# Shaping a nanobody against the cold shock protein CspA

A loop glutamate, ringed in the model by polar side chains from a nanobody, is the most distinctive residue of this site on CspA, the putative major cold shock protein of Aerococcus christensenii. All structures here are computed, and so is every verdict on whether a substitution helps, hurts or leaves binding alone; nothing is measured.

Target sequence: MYEGYVESYNAQKGYGYLVIENDPSKEKIFIHQSALERLNIPSLIVGQRVLFEVAPGRKGPQAVALQLM

Starting nanobody: QVQLVESGGGSVQAGGSLRLSCVASGDTSSIYYMGWFRQAPGKEREGVAALNRGNGRTYYADSVKGRFTVSLDNAKNTVYLQMNSLKPEDTALYYCAAGVLRGSSPSSGEGEYYWGQGTQVTVSA

A model of the two together, with the target as the first chain:
Amino acid sequence: MYEGYVESYNAQKGYGYLVIENDPSKEKIFIHQSALERLNIPSLIVGQRVLFEVAPGRKGPQAVALQLM
Amino acid sequence: QVQLVESGGGSVQAGGSLRLSCVASGDTSSIYYMGWFRQAPGKEREGVAALNRGNGRTYYADSVKGRFTVSLDNAKNTVYLQMNSLKPEDTALYYCAAGVLRGSSPSSGEGEYYWGQGTQVTVSA
């Protein structure tokens, strides 16, 4: 389980990126709108604090099991 | 260009272990992610484990956490998958994958991704 924040989100395209808290590498973790469905929300707000897991994805690491803080 | 060659597949009984290896060759200095995917018959290819070379982080699918370990030997350009406590559900063709960044921007969505030809893992009950 990682703690982090929303770095970007494009509601029209349905994806964005998260960053892990206190990560000097600023590794961008892909998040797809499908991860928001369990939360019943249409989009994310830049700077929103989140908890998430990361799984391997075809476009690199991908956020799953998203929770808003 | 990057070439990936997997080895270490085979048949084992449930509860057994296997270690897969993947040797990268070619323009390996640009590889940013290395990892493993698998595809069972009739299913889509799914991510199993990945490693970020820049920061050393590892990521796992929930179905393999605690049983599989990905690791990297940078000197040999080789990524490993140690698979313990194998289950029949782990039966699949396992592919090595490498994400290569183009230019100076580390973007997880915009690189070239290279794939090996796969190595078969079969786990019998």

That glutamate, E27, takes hydrogen bonds from the nanobody's Y33 in CDR1 and N52, N55 and Y59 in CDR2, and forms a salt bridge with its R57. A second target loop, from P56 to P61, meets nanobody residues including framework F37 and Y113 of CDR3. Numbering runs sequentially along each chain, and all substitutions are in the nanobody.

## Trial 1: Positions 59 and 113

The substitutions are Y to W at position 59 and Y to F at position 113. Y59 bonds to the target's E27 and lies against its Y2, V54, P56 and P61, while Y113 rests on target K59. The pair is predicted to bind far worse, and no reliable pose emerges. Tryptophan may be too bulky for its niche, but the effects cannot be separated.

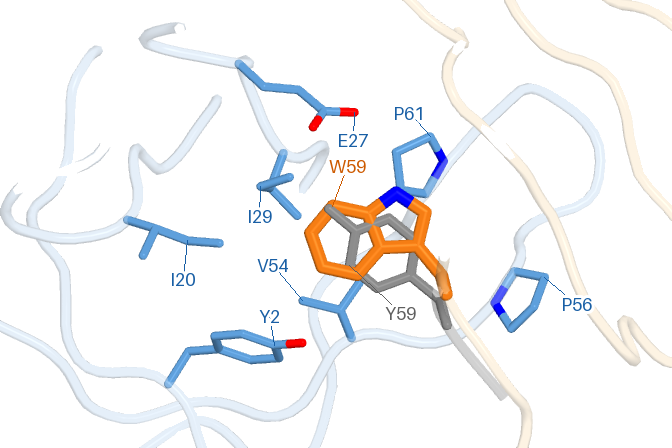
Y to W at position 59, with the old side chain gray, the new one orange and target residues, including E27, V54 and P61, blue. Throughout, dashed lines are the polar contacts of just the one model drawn; some don't hold up in repeat predictions, and the text doesn't count them.

## Trial 2: Positions 106 and 113

CDR3 takes P to L at position 106, which has no lasting contact, and Y to I at position 113, which leans on target K59. Together they are predicted to boost binding, and they become the baseline. I113 lies against target R58, L106 grazes target Y17, and the nanobody's Y33 shifts its hydrogen bonding from E27 to the backbone of target G57 and G60. An aliphatic side chain may suit the arginine's hydrocarbon stem.

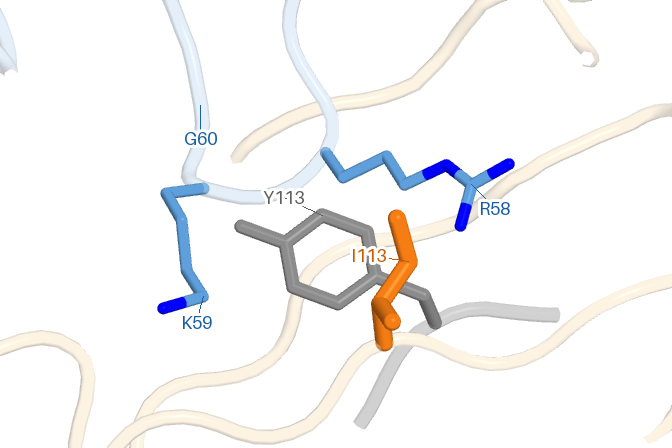
Y to I at position 113, beside target R58, K59 and G60.

## Trial 3: Position 106

L to S at position 106 removes the leucine that grazes target Y17. Predicted binding is essentially unchanged, so leucine stays. Serine finds no regular partner, which suggests that the previous gain owes more to position 113, or to losing proline, than to leucine itself.

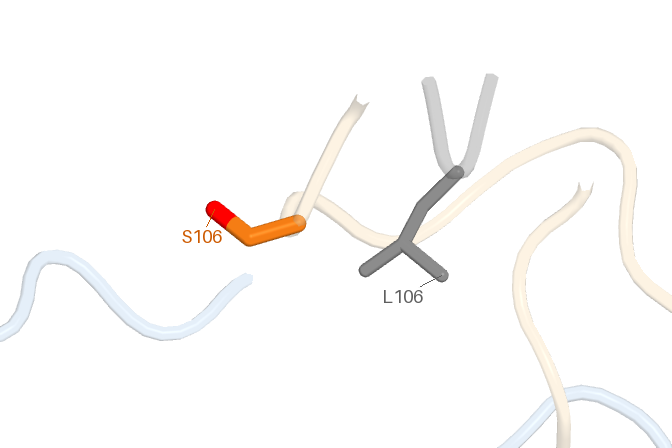
L to S at position 106, with the old binder laid onto the new pose and no target residue near enough to draw.

## Trial 4: Position 99

G to L at position 99 adds a side chain where CDR3 has no persistent contact. This variant is predicted to bind better and is carried forward. Leucine only brushes target R58, K59 and G60, but the nanobody's Y33 returns to E27, and its Y59 trades target P56 for Y2. Leucine may act indirectly, by filling space or restraining CDR3.

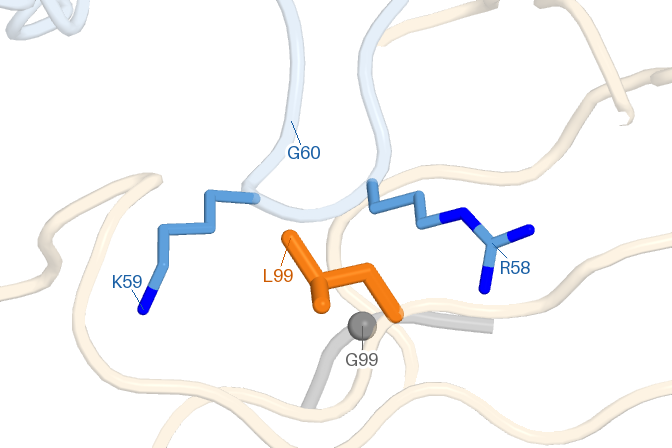
G to L at position 99, near target R58, K59 and G60.

## Trial 5: Positions 52 and 105

N to S at position 52 shortens a hydrogen-bond partner of target E27, and S to A at position 105 alters a CDR3 residue without stable contacts. The variant is predicted to bind about as well, and the baseline stands. S52 hardly reaches E27, but new bonds from the nanobody's S107 and E110 to target K28 and Y15, respectively, may compensate.

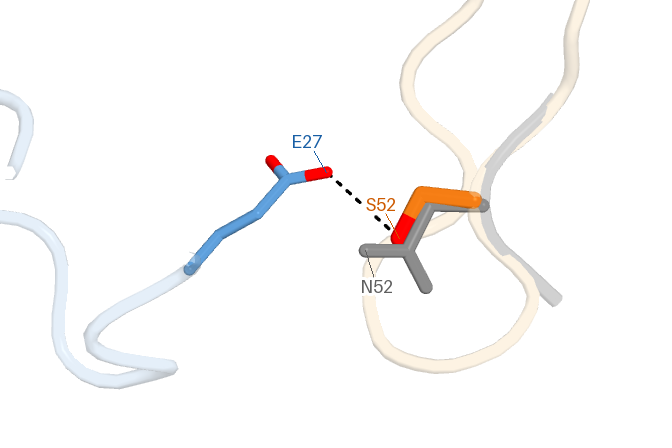
N to S at position 52, next to target E27.

## Trial 6: Positions 106 and 107

Next come L to N at position 106, which now skims target K28, and S to T at position 107, which touches and bonds to target Y17. Predicted binding holds level, and neither is kept. N106 skims both target residues, and T107 retains the Y17 contact without the hydrogen bond, so that bond seems dispensable.

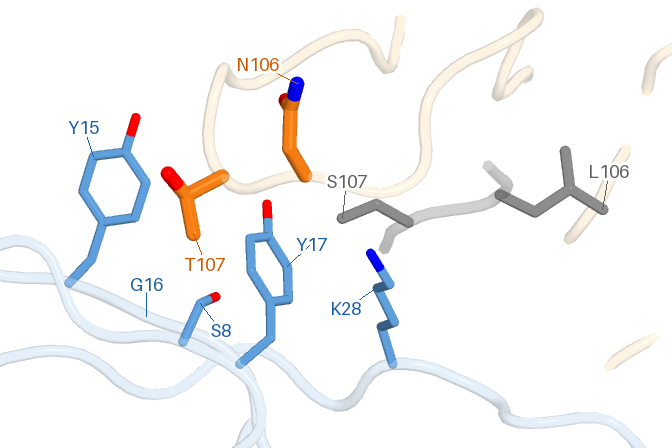
S to T at position 107 and L to N at position 106, near target Y15, Y17 and K28, with the old binder laid onto the new pose.

## Trial 7: Positions 52 and 57

CDR2 receives N to D at position 52 and R to K at position 57. N52 bonds to target E27, while R57 pairs with target D23 and E27 and rests on I20. These substitutions are predicted to diminish binding sharply, leaving no trustworthy pose. Aspartate probably repels E27, and lysine may bridge the acids less well than arginine's broad guanidinium; either could be responsible.

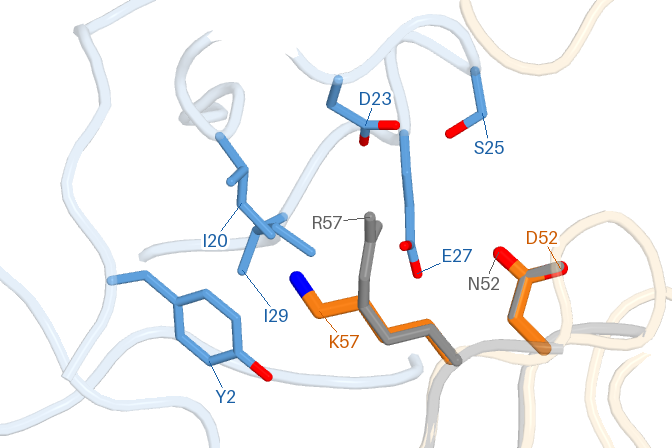
R to K at position 57 and N to D at position 52, near target I20, D23 and E27, with the variant laid onto the earlier pose.

## Trial 8: Positions 33 and 113

Y to F at position 33 accompanies I to L at position 113. Y33 bonds to target E27 and also meets G60 and P61; I113 touches target R58. The result is predicted to bind worse. F33 holds only P61, and although L113 still meets R58, the nanobody's W115 no longer does. The missing hydroxyl is the likelier cause, though it is not tested alone.

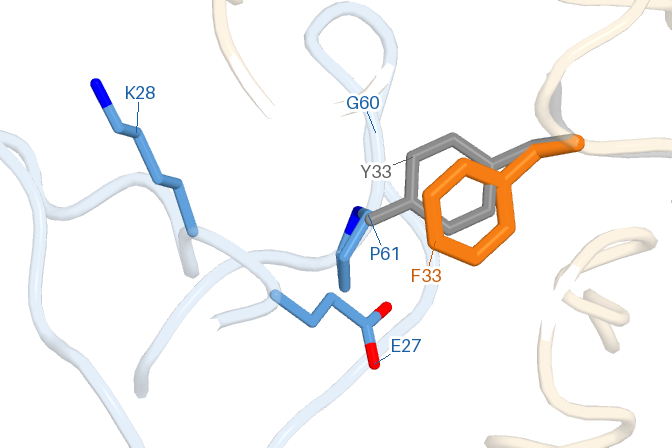
Y to F at position 33, with target E27, K28, G60 and P61.

## Trial 9: Positions 59 and 99

Y to F at position 59 removes another hydroxyl bonded to target E27, and L to Y at position 99 enlarges the residue brushing target R58 to G60. The combination is predicted to diminish binding. F59 keeps the ring contacts and Y99 settles on target K59, while the nanobody's S108 and W115 lose contacts. The lost bond to E27 or crowding at position 99 could explain it.

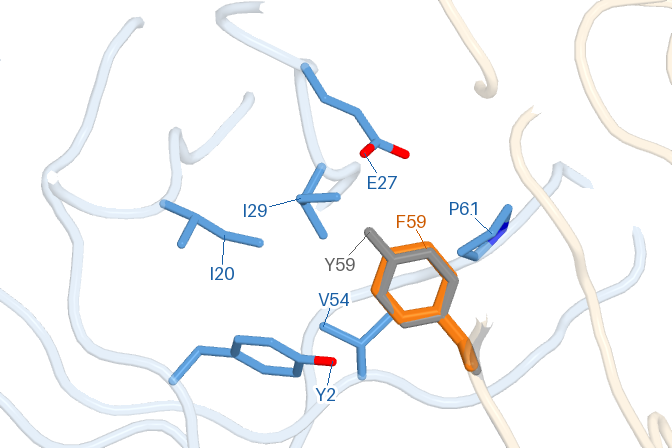
Y to F at position 59, among target Y2, E27, V54 and P61.

## Trial 10: Positions 50 and 110

This trial pairs A to M at position 50, in CDR2 against target P56, with E to M at position 110, in CDR3 at the edge of target Y17. No real change in binding is predicted, and both are dropped. M50 extends to target G60 and P61, while M110 finds no partner. Losses elsewhere, including R57's contact with target I20, may cancel the added packing.

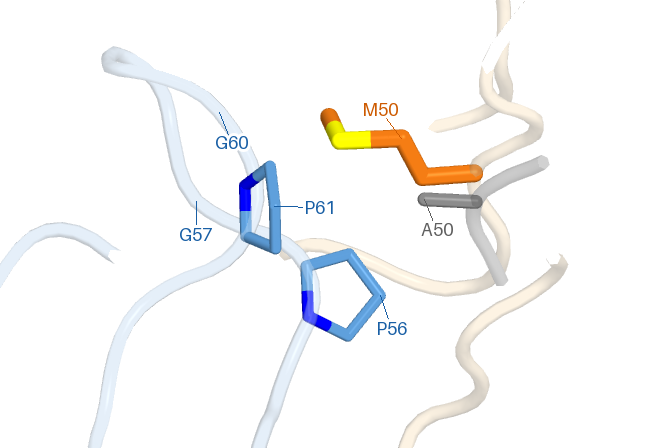
A to M at position 50, facing target P56, G57, G60 and P61.

## Trial 11: Positions 106 and 108

L to P at position 106 restores proline where leucine skims target K28, and S to G at position 108 removes a hydroxyl bonded to that lysine's backbone. Binding is predicted to stay about the same, so the baseline remains. Proline sits against K28 and glycine just reaches target K59, suggesting a tolerant stretch of CDR3.

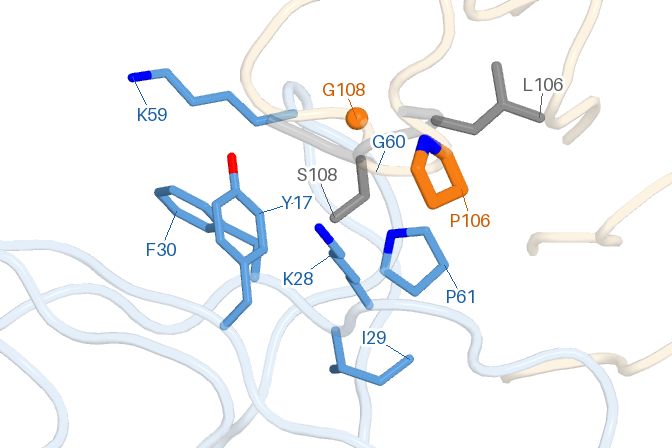
S to G at position 108 and L to P at position 106, near target Y17, K28 and K59.

## Trial 12: Positions 59 and 109

Y to A at position 59 removes the ring lying among target Y2, E27, V54 and P61. With it comes G to A at position 109, where the CDR3 backbone bonds to target Y17 and K59. The variant is predicted to bind comparably and is not adopted. A59 touches target V54 and A55, and A109 gains target Y15 and F30. That gain may offset losing tyrosine, or alanine may simply be tolerated at position 59.

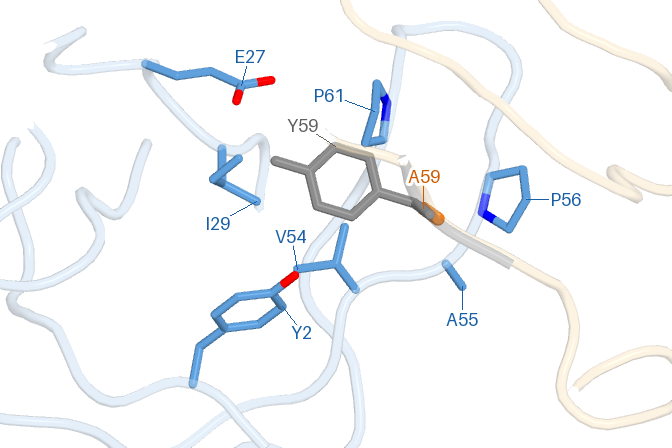
Y to A at position 59, with target E27, V54, A55 and P61.

## Trial 13: Positions 109 and 113

G to A at position 109, the glycine bonded to target Y17 and K59, now comes with I to M at position 113, on target R58. This pairing is predicted to boost binding and becomes the baseline. A109 keeps the Y17 bond and sets its methyl against target Y15 and F30, while M113 stays on R58. The nanobody's S105 and S108 gain backbone bonds to target K28 and Y17, respectively, as some nearby contacts lapse. Covering aromatic surface plausibly helps, though methionine may contribute.

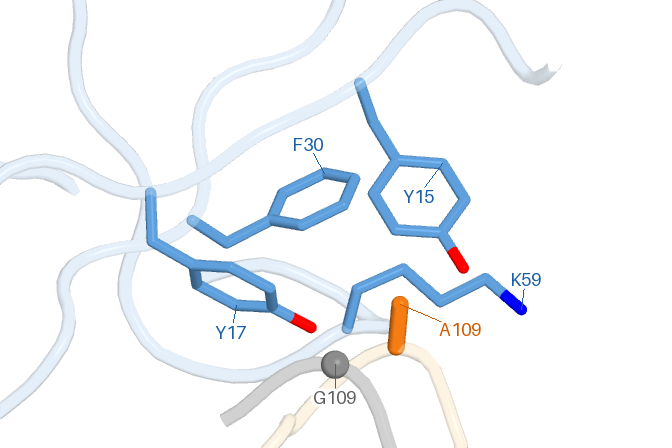
G to A at position 109, by target Y15, Y17, F30 and K59.

## Trial 14: Positions 108 and 109

The substitutions are S to G at position 108, which bonds to target Y17 and K59, and A to G at position 109, which meets target Y15, Y17 and F30. The resulting nanobody is predicted to bind worse. G108 merely grazes K59, and G109 bonds to that lysine's backbone but leaves the aromatics. Since glycine at 108 is tolerated in trial 11, the lost methyl or the flexibility of adjacent glycines is the likelier cause.

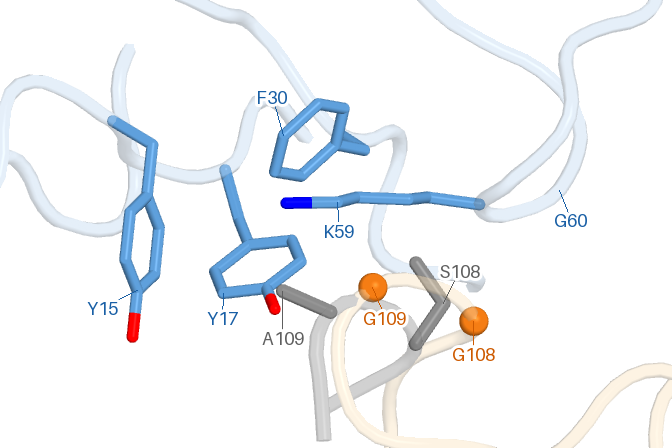
A to G at position 109 and S to G at position 108, near target Y15, Y17, F30 and K59.

## Trial 15: Positions 58 and 108

T to R at position 58 alters a CDR2 residue in faint contact with target Y2, and S to R at position 108 replaces the serine bonded to target Y17 and K59. The arginines are predicted to diminish binding. Position 58 remains peripheral, while R108 lies on Y17 and bonds to the backbone of target K28. It may displace its CDR3 neighbors, since S105, S107 and A109 all lose interactions.

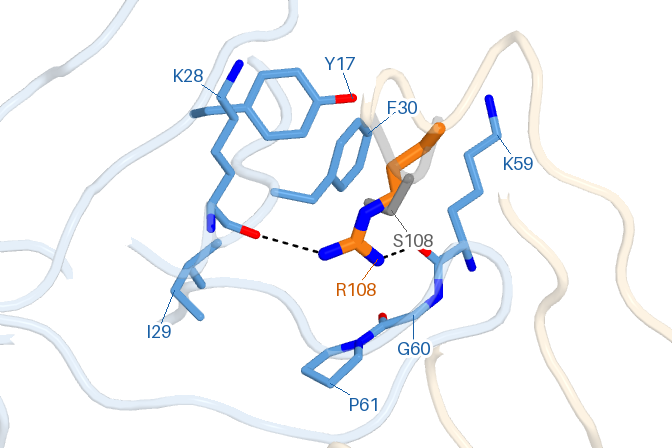
S to R at position 108, with target Y17, K28, F30 and K59.

## Trial 16: Positions 59 and 108

Y to N at position 59 replaces the ring bonded to target E27, and S to Y at position 108 replaces the hydroxyl bonded to target K59's backbone. This design is predicted to bind much worse. N59 touches target V54, A55 and P56 but misses E27, while Y108 spreads over target Y17 and K59 to P61. A polar amide may suit that nonpolar patch poorly, and bulk at 108 may again disturb CDR3.

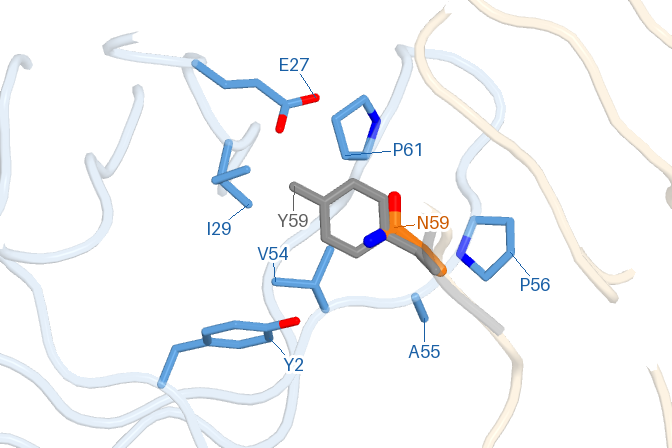
Y to N at position 59, beside target E27, V54, A55 and P56.

## Trial 17: Position 59

Y to R at position 59 is made alone, replacing the tyrosine among target Y2, E27, V54 and P61. It is predicted to diminish binding severely. With no dependable pose, contacts cannot explain why, but a flexible cation probably fits badly against valine and proline, even with a glutamate nearby.

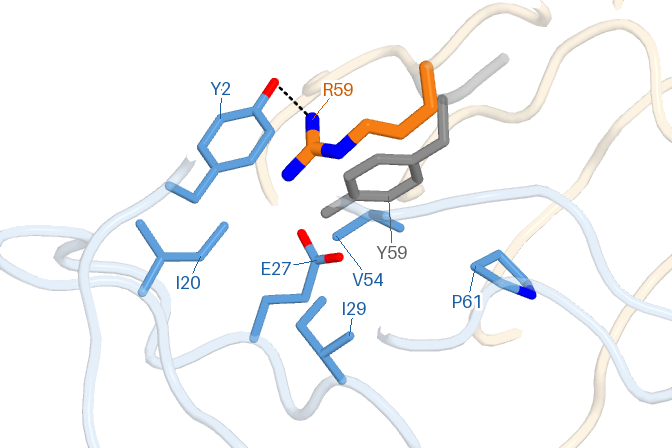
Y to R at position 59, among target Y2, E27, V54 and P61.

## What this target wants

The best design is the baseline from trial 13, which is predicted to bind far better than the start and has a confidently modelled interface. Its substitutions all lie in CDR3: G to L at position 99, P to L at position 106, G to A at position 109 and Y to M at position 113.

Final sequence: QVQLVESGGGSVQAGGSLRLSCVASGDTSSIYYMGWFRQAPGKEREGVAALNRGNGRTYYADSVKGRFTVSLDNAKNTVYLQMNSLKPEDTALYYCAALVLRGSSLSSAEGEMYWGQGTQVTVSA

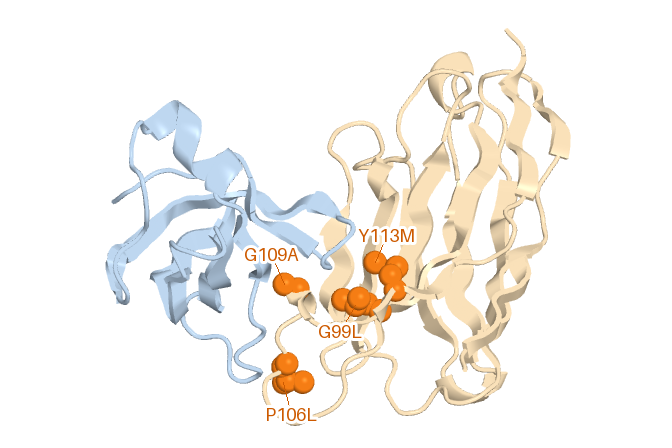
The whole final complex, with the target pale blue, the binder pale orange and side chains that differ from the start as orange spheres.

The predictions favor surrounding target E27 with hydrogen-bond donors: tyrosines at nanobody positions 33 and 59, neutral polar residues at 52 and 55, and an arginine at 57 that also reaches target D23. Along the target's P56 to P61 loop they favor nonpolar side chains, namely the nanobody's F37, A50, L99 and M113. At the target's aromatic Y15, Y17 and F30 they favor small residues, with serine at 108 and alanine at 109 letting the CDR3 backbone come close. Nanobody positions 50, 105 to 107 and 110 appear tolerant.

The predictions most clearly disfavor arginine at position 59. On the weaker evidence of paired substitutions, they also argue against tryptophan or asparagine there, phenylalanine at 33 or 59, aspartate at 52 with lysine at 57, tyrosine at 99, bulky residues at 108, and glycines at both 108 and 109.